# Fitting a nanobody to a DUF6924 protein

A phenylalanine on a loop of the target, a DUF6924 domain-containing protein from Aliiroseovarius, offers its ring to a binder amid many acidic and polar residues. Here the binder is a nanobody, with binding loops CDR1, CDR2 and CDR3. All structures and outcomes are computed predictions, not assay results.

Target: MEDTTPFVRTDFSDSSKWKALLEEVSTENEMGFRAFVEPISDSRFDSADPVDVAHEYADAVVVFVVDVHTIQTGEVLCLNGEAPTEQIRAKAKDLWVVENNLSIGNLLFDELVEQVGEDGVLQSLEL

Starting nanobody: QVQLVESGGGSVQAGGSLRLSCAASGVTDSIKIMGWFRQAPGKQREFVAAISSSGSITYYADSVKGRFTITRDNAKNTMYLQMDSLKPEDTAVYYCNAFTKVSGQRPSAYWGQGTQVTVSS

A model of the two together, with the target as the first chain:
Amino acid sequence: MEDTTPFVRTDFSDSSKWKALLEEVSTENEMGFRAFVEPISDSRFDSADPVDVAHEYADAVVVFVVDVHTIQTGEVLCLNGEAPTEQIRAKAKDLWVVENNLSIGNLLFDELVEQVGEDGVLQSLEL
Amino acid sequence: QVQLVESGGGSVQAGGSLRLSCAASGVTDSIKIMGWFRQAPGKQREFVAAISSSGSITYYADSVKGRFTITRDNAKNTMYLQMDSLKPEDTAVYYCNAFTKVSGQRPSAYWGQGTQVTVSS
Repeated sequence: MEDTTPFVRTDFSDSSKWKALLEEVSTENEMGFRAFVEPISDSRFDSADPVDVAHEYADAVVVFVVDVHTIQTGEVLCLNGEAPTEQIRAKAKDLWVVENNLSIGNLLFDELVEQVGEDGVLQSLEL
Repeated sequence: QVQLVESGGGSVQAGGSLRLSCAASGVTDSIKIMGWFRQAPGKQREFVAAISSSGSITYYADSVKGRFTITRDNAKNTMYLQMDSLKPEDTAVYYCNAFTKVSGQRPSAYWGQGTQVTVSS
């Protein structure tokens, strides 16, 4: 009985990209980490306001939205389930950082906000 | 179960250097990533740096890039944070953090008790 985080499609223009993003966030990286998500591809959410989407999942600590920006950039919208107007972006490869830390109660959403760059995107891996 | 113990904190003048250590014990083979967070009085806890167990993947907060270097010694199960060009704004309690992994599950997170770093002007 695995607890999962809503991963909600609001842009229906590119099903191949949606499927690729879902696969990427759900696949373990070289350290063995992945996001634990429930994919939701329901046409009632087409072009929906992400705050309204988050309100449908009020029990979730965080809600992920795959919108037109995500399709263009790979940056997933992450909404604070307690306060959905508080939002950050995260690249698909880094979504496990948001998902795992919030779901296990290790960090608060506001603490992840401290890790975003000037562009509002969670700071990423440097090699 | 993992236990983390920090050391190396102290007081230093601006421009100085310190090296923090975090020694891990317990089921250390399960650790996949270790890192440092810091918290100044009245502020949110913020990310500083992290390193994968292989040592090949590192992350740094923008505020510390070029000044701090994270490394690890797997033989000693110890992670290090070399802090150079220290500024008063680096004053904080520094916490060691580790994520352990069992395949198919979210990680478990472990924290040290913290070590004080004070940088005076």

Numbering is sequential along each chain, not an antibody scheme. Every substitution is made in the template, meaning the best binder so far.

## 1. I57V/Y59S

Problem: If the binder carried I57V/Y59S, would binding get stronger?

Solution: No, it is predicted to weaken. In CDR2, Ile57 rests against target Glu30, Met31 and Leu127, whereas valine meets Glu126 and Leu127. Tyr59 covers target Ser124 and Leu125, but serine keeps only Leu125. Reduced packing may be the cost.

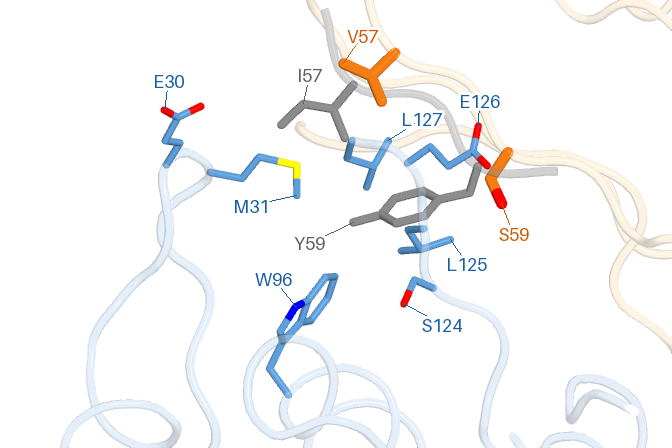
I57V/Y59S near target Met31 and Leu125, with old side chains gray, new ones orange and target residues blue. Each close-up shows one of several predicted models, with close polar atoms joined by dashes; the discussion ignores those that don't recur across predictions.

## 2. N97H/F99S

Problem: Judge the N97H/F99S variant: does binding drop?

Solution: Yes, predicted binding drops sharply. In CDR3, Phe99 lies against target Phe33, Trp96 and Asn101, while serine only grazes Phe33. His97 gains a hydrogen bond to target Asn106, apparently too little to repay the lost hydrophobic contact.

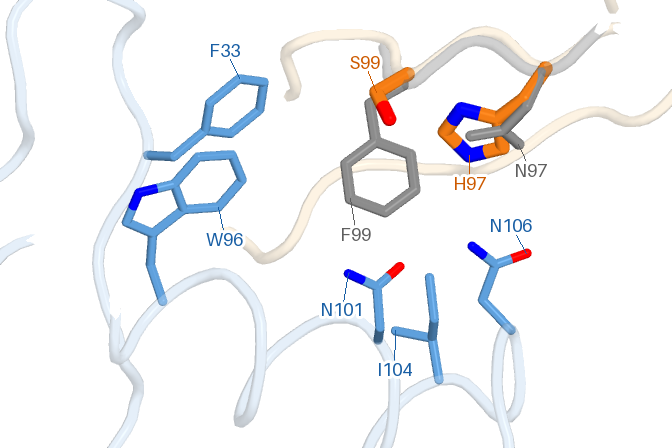
N97H/F99S near target Phe33, Trp96 and Asn106.

## 3. Y59W/R106A

Problem: Would Y59W/R106A be a step backward?

Solution: Yes, modelled binding worsens greatly, and no reliable pose emerges. The template's CDR3 Arg106 forms a salt bridge with target Glu99, hydrogen-bonds to the Asp3 backbone and lies along Phe36, Ser103 and Ile104. Alanine lacks that charge and reach, although the bulkier Trp59 may contribute.

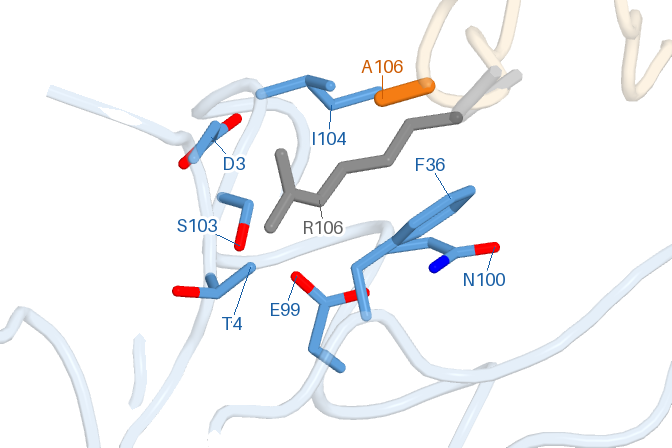
R106A near target Asp3, Phe36 and Glu99.

## 4. T58A/R106L

Problem: Briefly, what does T58A/R106L do to binding?

Solution: It severely impairs predicted binding, leaving the binder's placement uncertain. Thr58 in CDR2 only brushes target Glu126 and Leu127, so suspicion falls on losing Arg106. Leucine offers hydrophobic bulk but cannot pair with target Glu99.

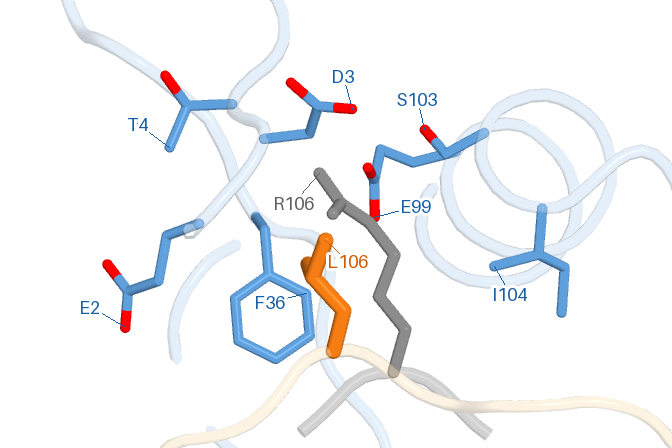
R106L near target Glu2, Glu99 and Ile104.

## 5. I57A/F99P

Problem: What happens to binding when I57A/F99P goes in?

Solution: Computed binding decreases steeply, with no dependable pose. Alanine shortens the side chain that meets target Met31 and Leu127. Proline removes the ring facing target Phe33 and Trp96, and may also distort the CDR3 backbone.

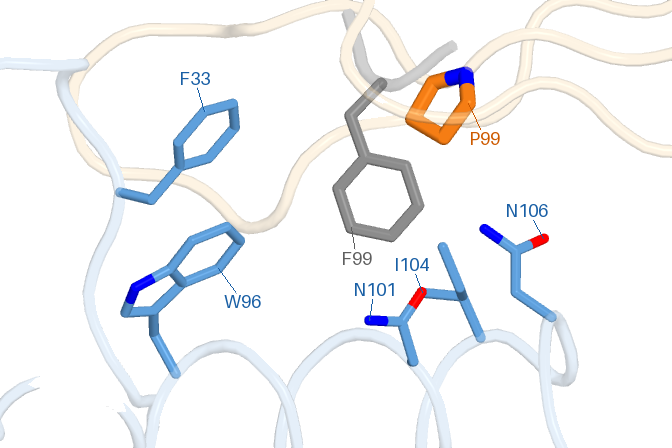
F99P near target Phe33, Trp96 and Asn101.

## 6. K32E/F99L

Problem: Suppose K32E/F99L were introduced. What would happen to binding?

Solution: It is predicted to improve, and this variant becomes the template. Glu32 in CDR1 leans on target Phe33, as lysine does. Leu99 stays hydrophobic but only skims target Phe33, Trp96, Asn101 and Asn106, and binder Lys101 loses its salt bridge to target Glu28. These contacts do not explain the gain.

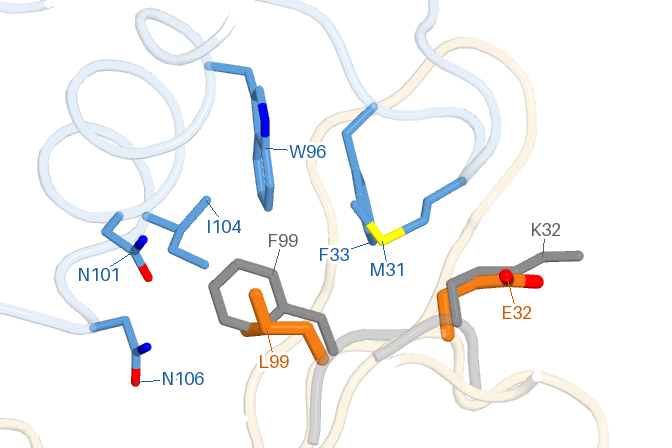
K32E/F99L near target Met31, Phe33 and Trp96.

## 7. E32W/P107I

Problem: If the binder carried E32W/P107I, would it bind more strongly?

Solution: No, predicted binding is far weaker, and the pose is unresolved. Pro107 in CDR3 sits against target Phe33 and Asn100, and its rigid ring may position neighbouring Arg106. Isoleucine could loosen that arrangement, or Trp32 could crowd target Phe33.

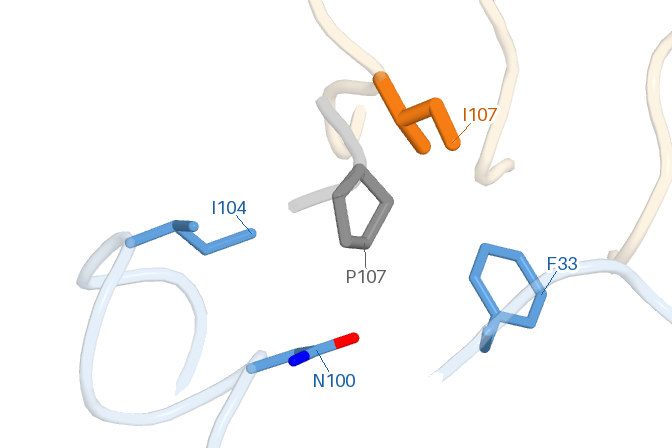
P107I, laid onto the template's pose, near target Phe33 and Asn100.

## 8. S52F/T58V

Problem: Consider S52F/T58V: does binding drop?

Solution: Yes, modelled binding drops. In CDR2, Ser52 hardly reaches target Met31, while phenylalanine presses on both Met31 and Leu125. However, Val58 loses threonine's faint contact with target Leu127, and binder Ile57 leaves target Glu30. The added bulk may unsettle its neighbours.

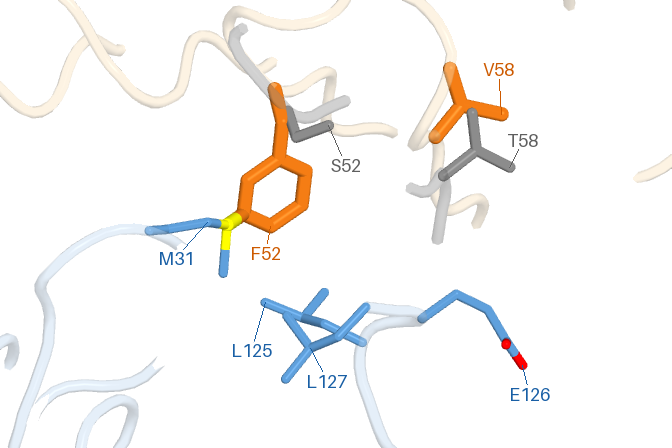
S52F/T58V near target Met31, Leu125 and Glu126.

## 9. T58A/L99A

Problem: Would T58A/L99A set this binder back?

Solution: Yes, predicted binding worsens greatly. Ala58 keeps threonine's light contacts with target Glu126 and Leu127. Ala99 still grazes target Phe33 but no longer reaches Trp96, Asn101 or Asn106, suggesting that this position needs more hydrophobic volume than a methyl group.

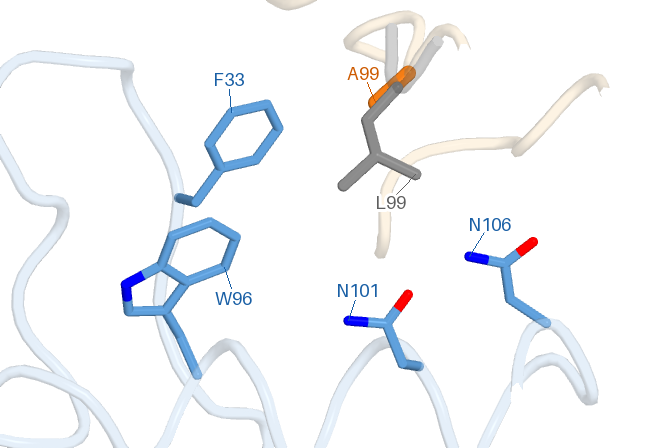
L99A near target Phe33, Trp96 and Asn101.

## 10. S53R/Y59L

Problem: In short, how does S53R/Y59L affect binding?

Solution: It improves predicted binding, and both CDR2 substitutions enter the template. Tyr59 here contacts only target Leu125, whereas leucine spans Gln123, Ser124 and Leu125. Binder Ile57 also reaches Leu125, and the Thr58 backbone hydrogen-bonds to that of target Glu126. A closer fit may help, but Arg53 cannot be discounted, though like serine it makes no lasting contact.

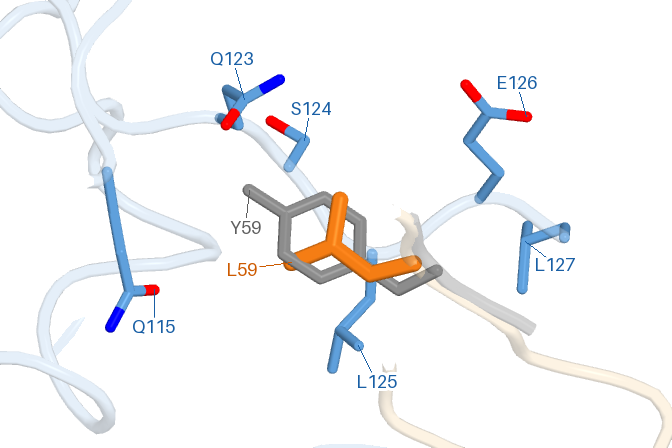
Y59L near target Gln123, Ser124 and Leu125.

## 11. I33T/P107E

Problem: With I33T/P107E introduced, what happens to binding?

Solution: Computed binding decreases sharply, without a trustworthy pose. Ile33 in CDR1 contacts target Met31 and Phe33, and binder Pro107 shares that ring. Polar threonine and charged glutamate probably suit this greasy patch poorly.

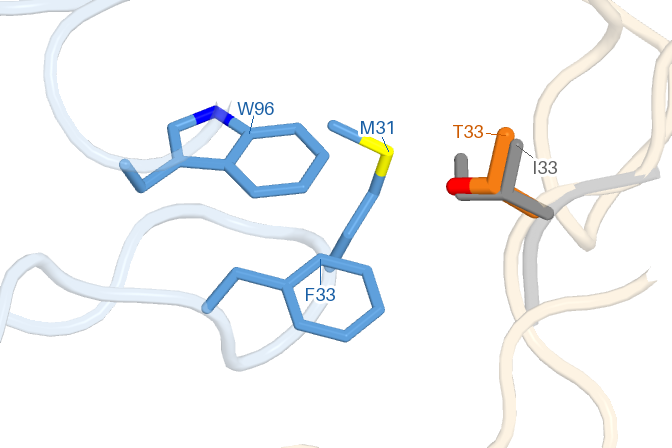
I33T, laid onto the template's pose, near target Met31, Phe33 and Trp96.

## 12. S30N/L59Y

Problem: Suppose the binder took on S30N/L59Y. How would binding respond?

Solution: Little change is predicted, and the template stays. Neither serine nor asparagine at CDR1 position 30 holds a target contact. Tyr59 keeps only target Leu125, and the backbone bond to Glu126 disappears, so the extra contacts seen with leucine seem dispensable here.

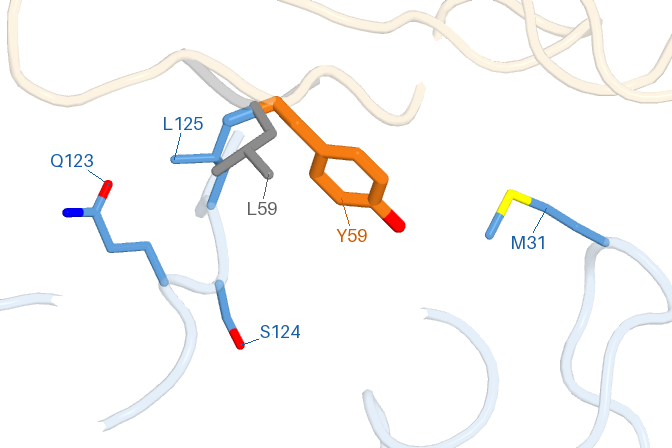
L59Y near target Met31, Gln123 and Leu125.

## 13. I33L/I57S

Problem: Would carrying I33L/I57S strengthen binding?

Solution: Yes, it is predicted to get stronger, making this the template. Leu33 keeps target Met31 and trades Phe33 for Leu125. Ser57 only brushes target Leu125 and Leu127, where isoleucine packs, but binder Leu99 now settles against target Phe33 and Trp96. Better hydrophobic fit may outweigh that loss, though neither substitution is tested alone.

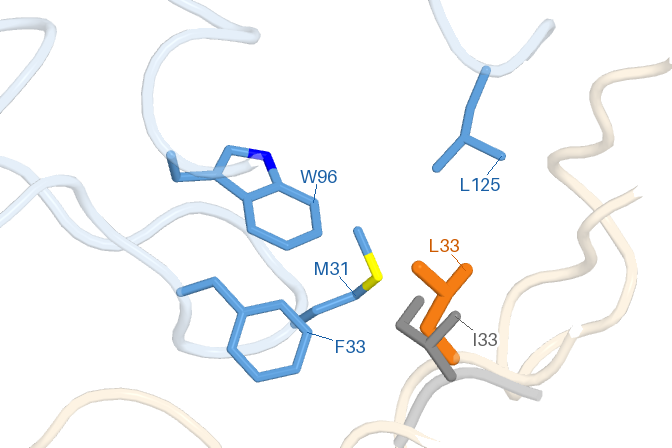
I33L near target Met31, Phe33 and Leu125.

## 14. E32K/L59Y

Problem: Judge E32K/L59Y: does binding fall?

Solution: Yes, modelled binding falls a long way. Lys32 keeps target Phe33 but loses Met31. Tyr59 exchanges target Gln123 and Ser124 for Glu126, the Thr58 backbone bond breaks, and binder Leu33 leaves target Leu125. Since L59Y is tolerated in variant 12, the charge reversal is the likelier cause, although the templates differ.

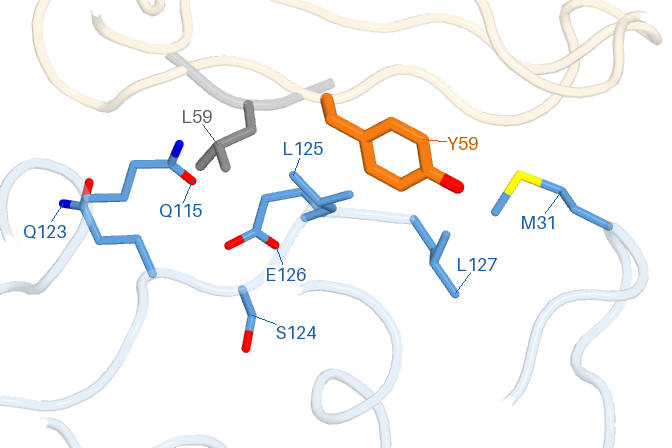
L59Y near target Gln123, Leu125 and Glu126.

## 15. L99R/R106N

Problem: Would L99R/R106N be a step backward?

Solution: Yes, predicted binding is far worse, with no convincing pose. Arg99 brings charge to where leucine meets target Phe33 and Trp96. Short, neutral Asn106 cannot reproduce arginine's salt bridges to target Glu2 and Glu99. Either change could be responsible.

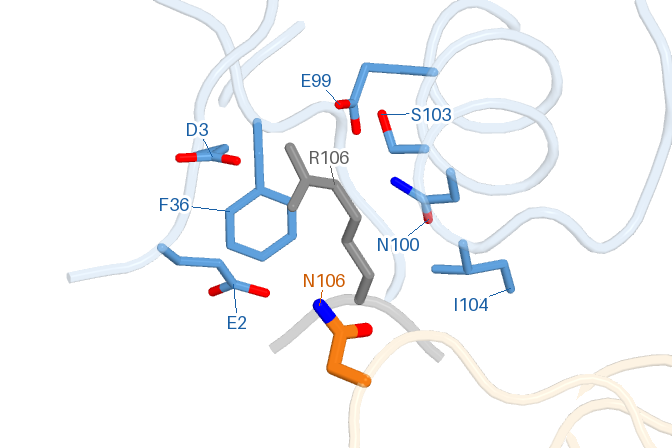
R106N, laid onto the template's pose, near target Glu2, Phe36 and Glu99.

## What this target wants

The best design is variant 13, carrying K32E/I33L/S53R/I57S/Y59L/F99L. It has a confidently modelled interface and is predicted to bind far better than the start.

Final nanobody: QVQLVESGGGSVQAGGSLRLSCAASGVTDSIELMGWFRQAPGKQREFVAAISRSGSSTLYADSVKGRFTITRDNAKNTMYLQMDSLKPEDTAVYYCNALTKVSGQRPSAYWGQGTQVTVSS

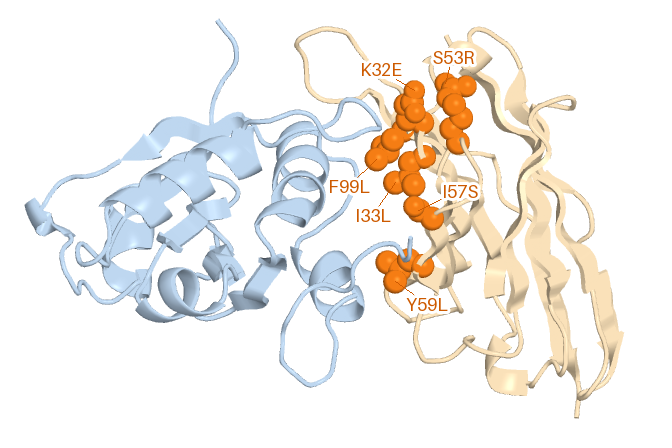
The final complex, with the target pale blue, the binder pale orange and substituted side chains as orange spheres.

In CDR3, the predictions favor arginine at 106, long enough to lie along target Phe36 and Ile104 while pairing with Glu2 and Glu99, and proline at 107. Every variant replacing either fares far worse, though always with a second substitution. Position 99 favors a substantial hydrophobic side chain against target Phe33 and Trp96. Variants with small, polar, charged or proline residues there fare poorly.

In CDR1, the favored designs carry glutamate at 32 and an aliphatic residue at 33, where leucine links target Met31 and Leu125. In CDR2, Leu59 and the Thr58 backbone follow the target's tail, although tyrosine can serve at 59 and position 57 can be small. The framework, never varied, adds Arg45 against target Glu111, and Phe37 and Trp111 against target Leu107.

Overall, the predictions favor keeping the arginine anchor and adjusting the hydrophobic fit around target Phe33 gently. Extra bulk, as in the Phe52 variant, can add contacts without improving predicted binding.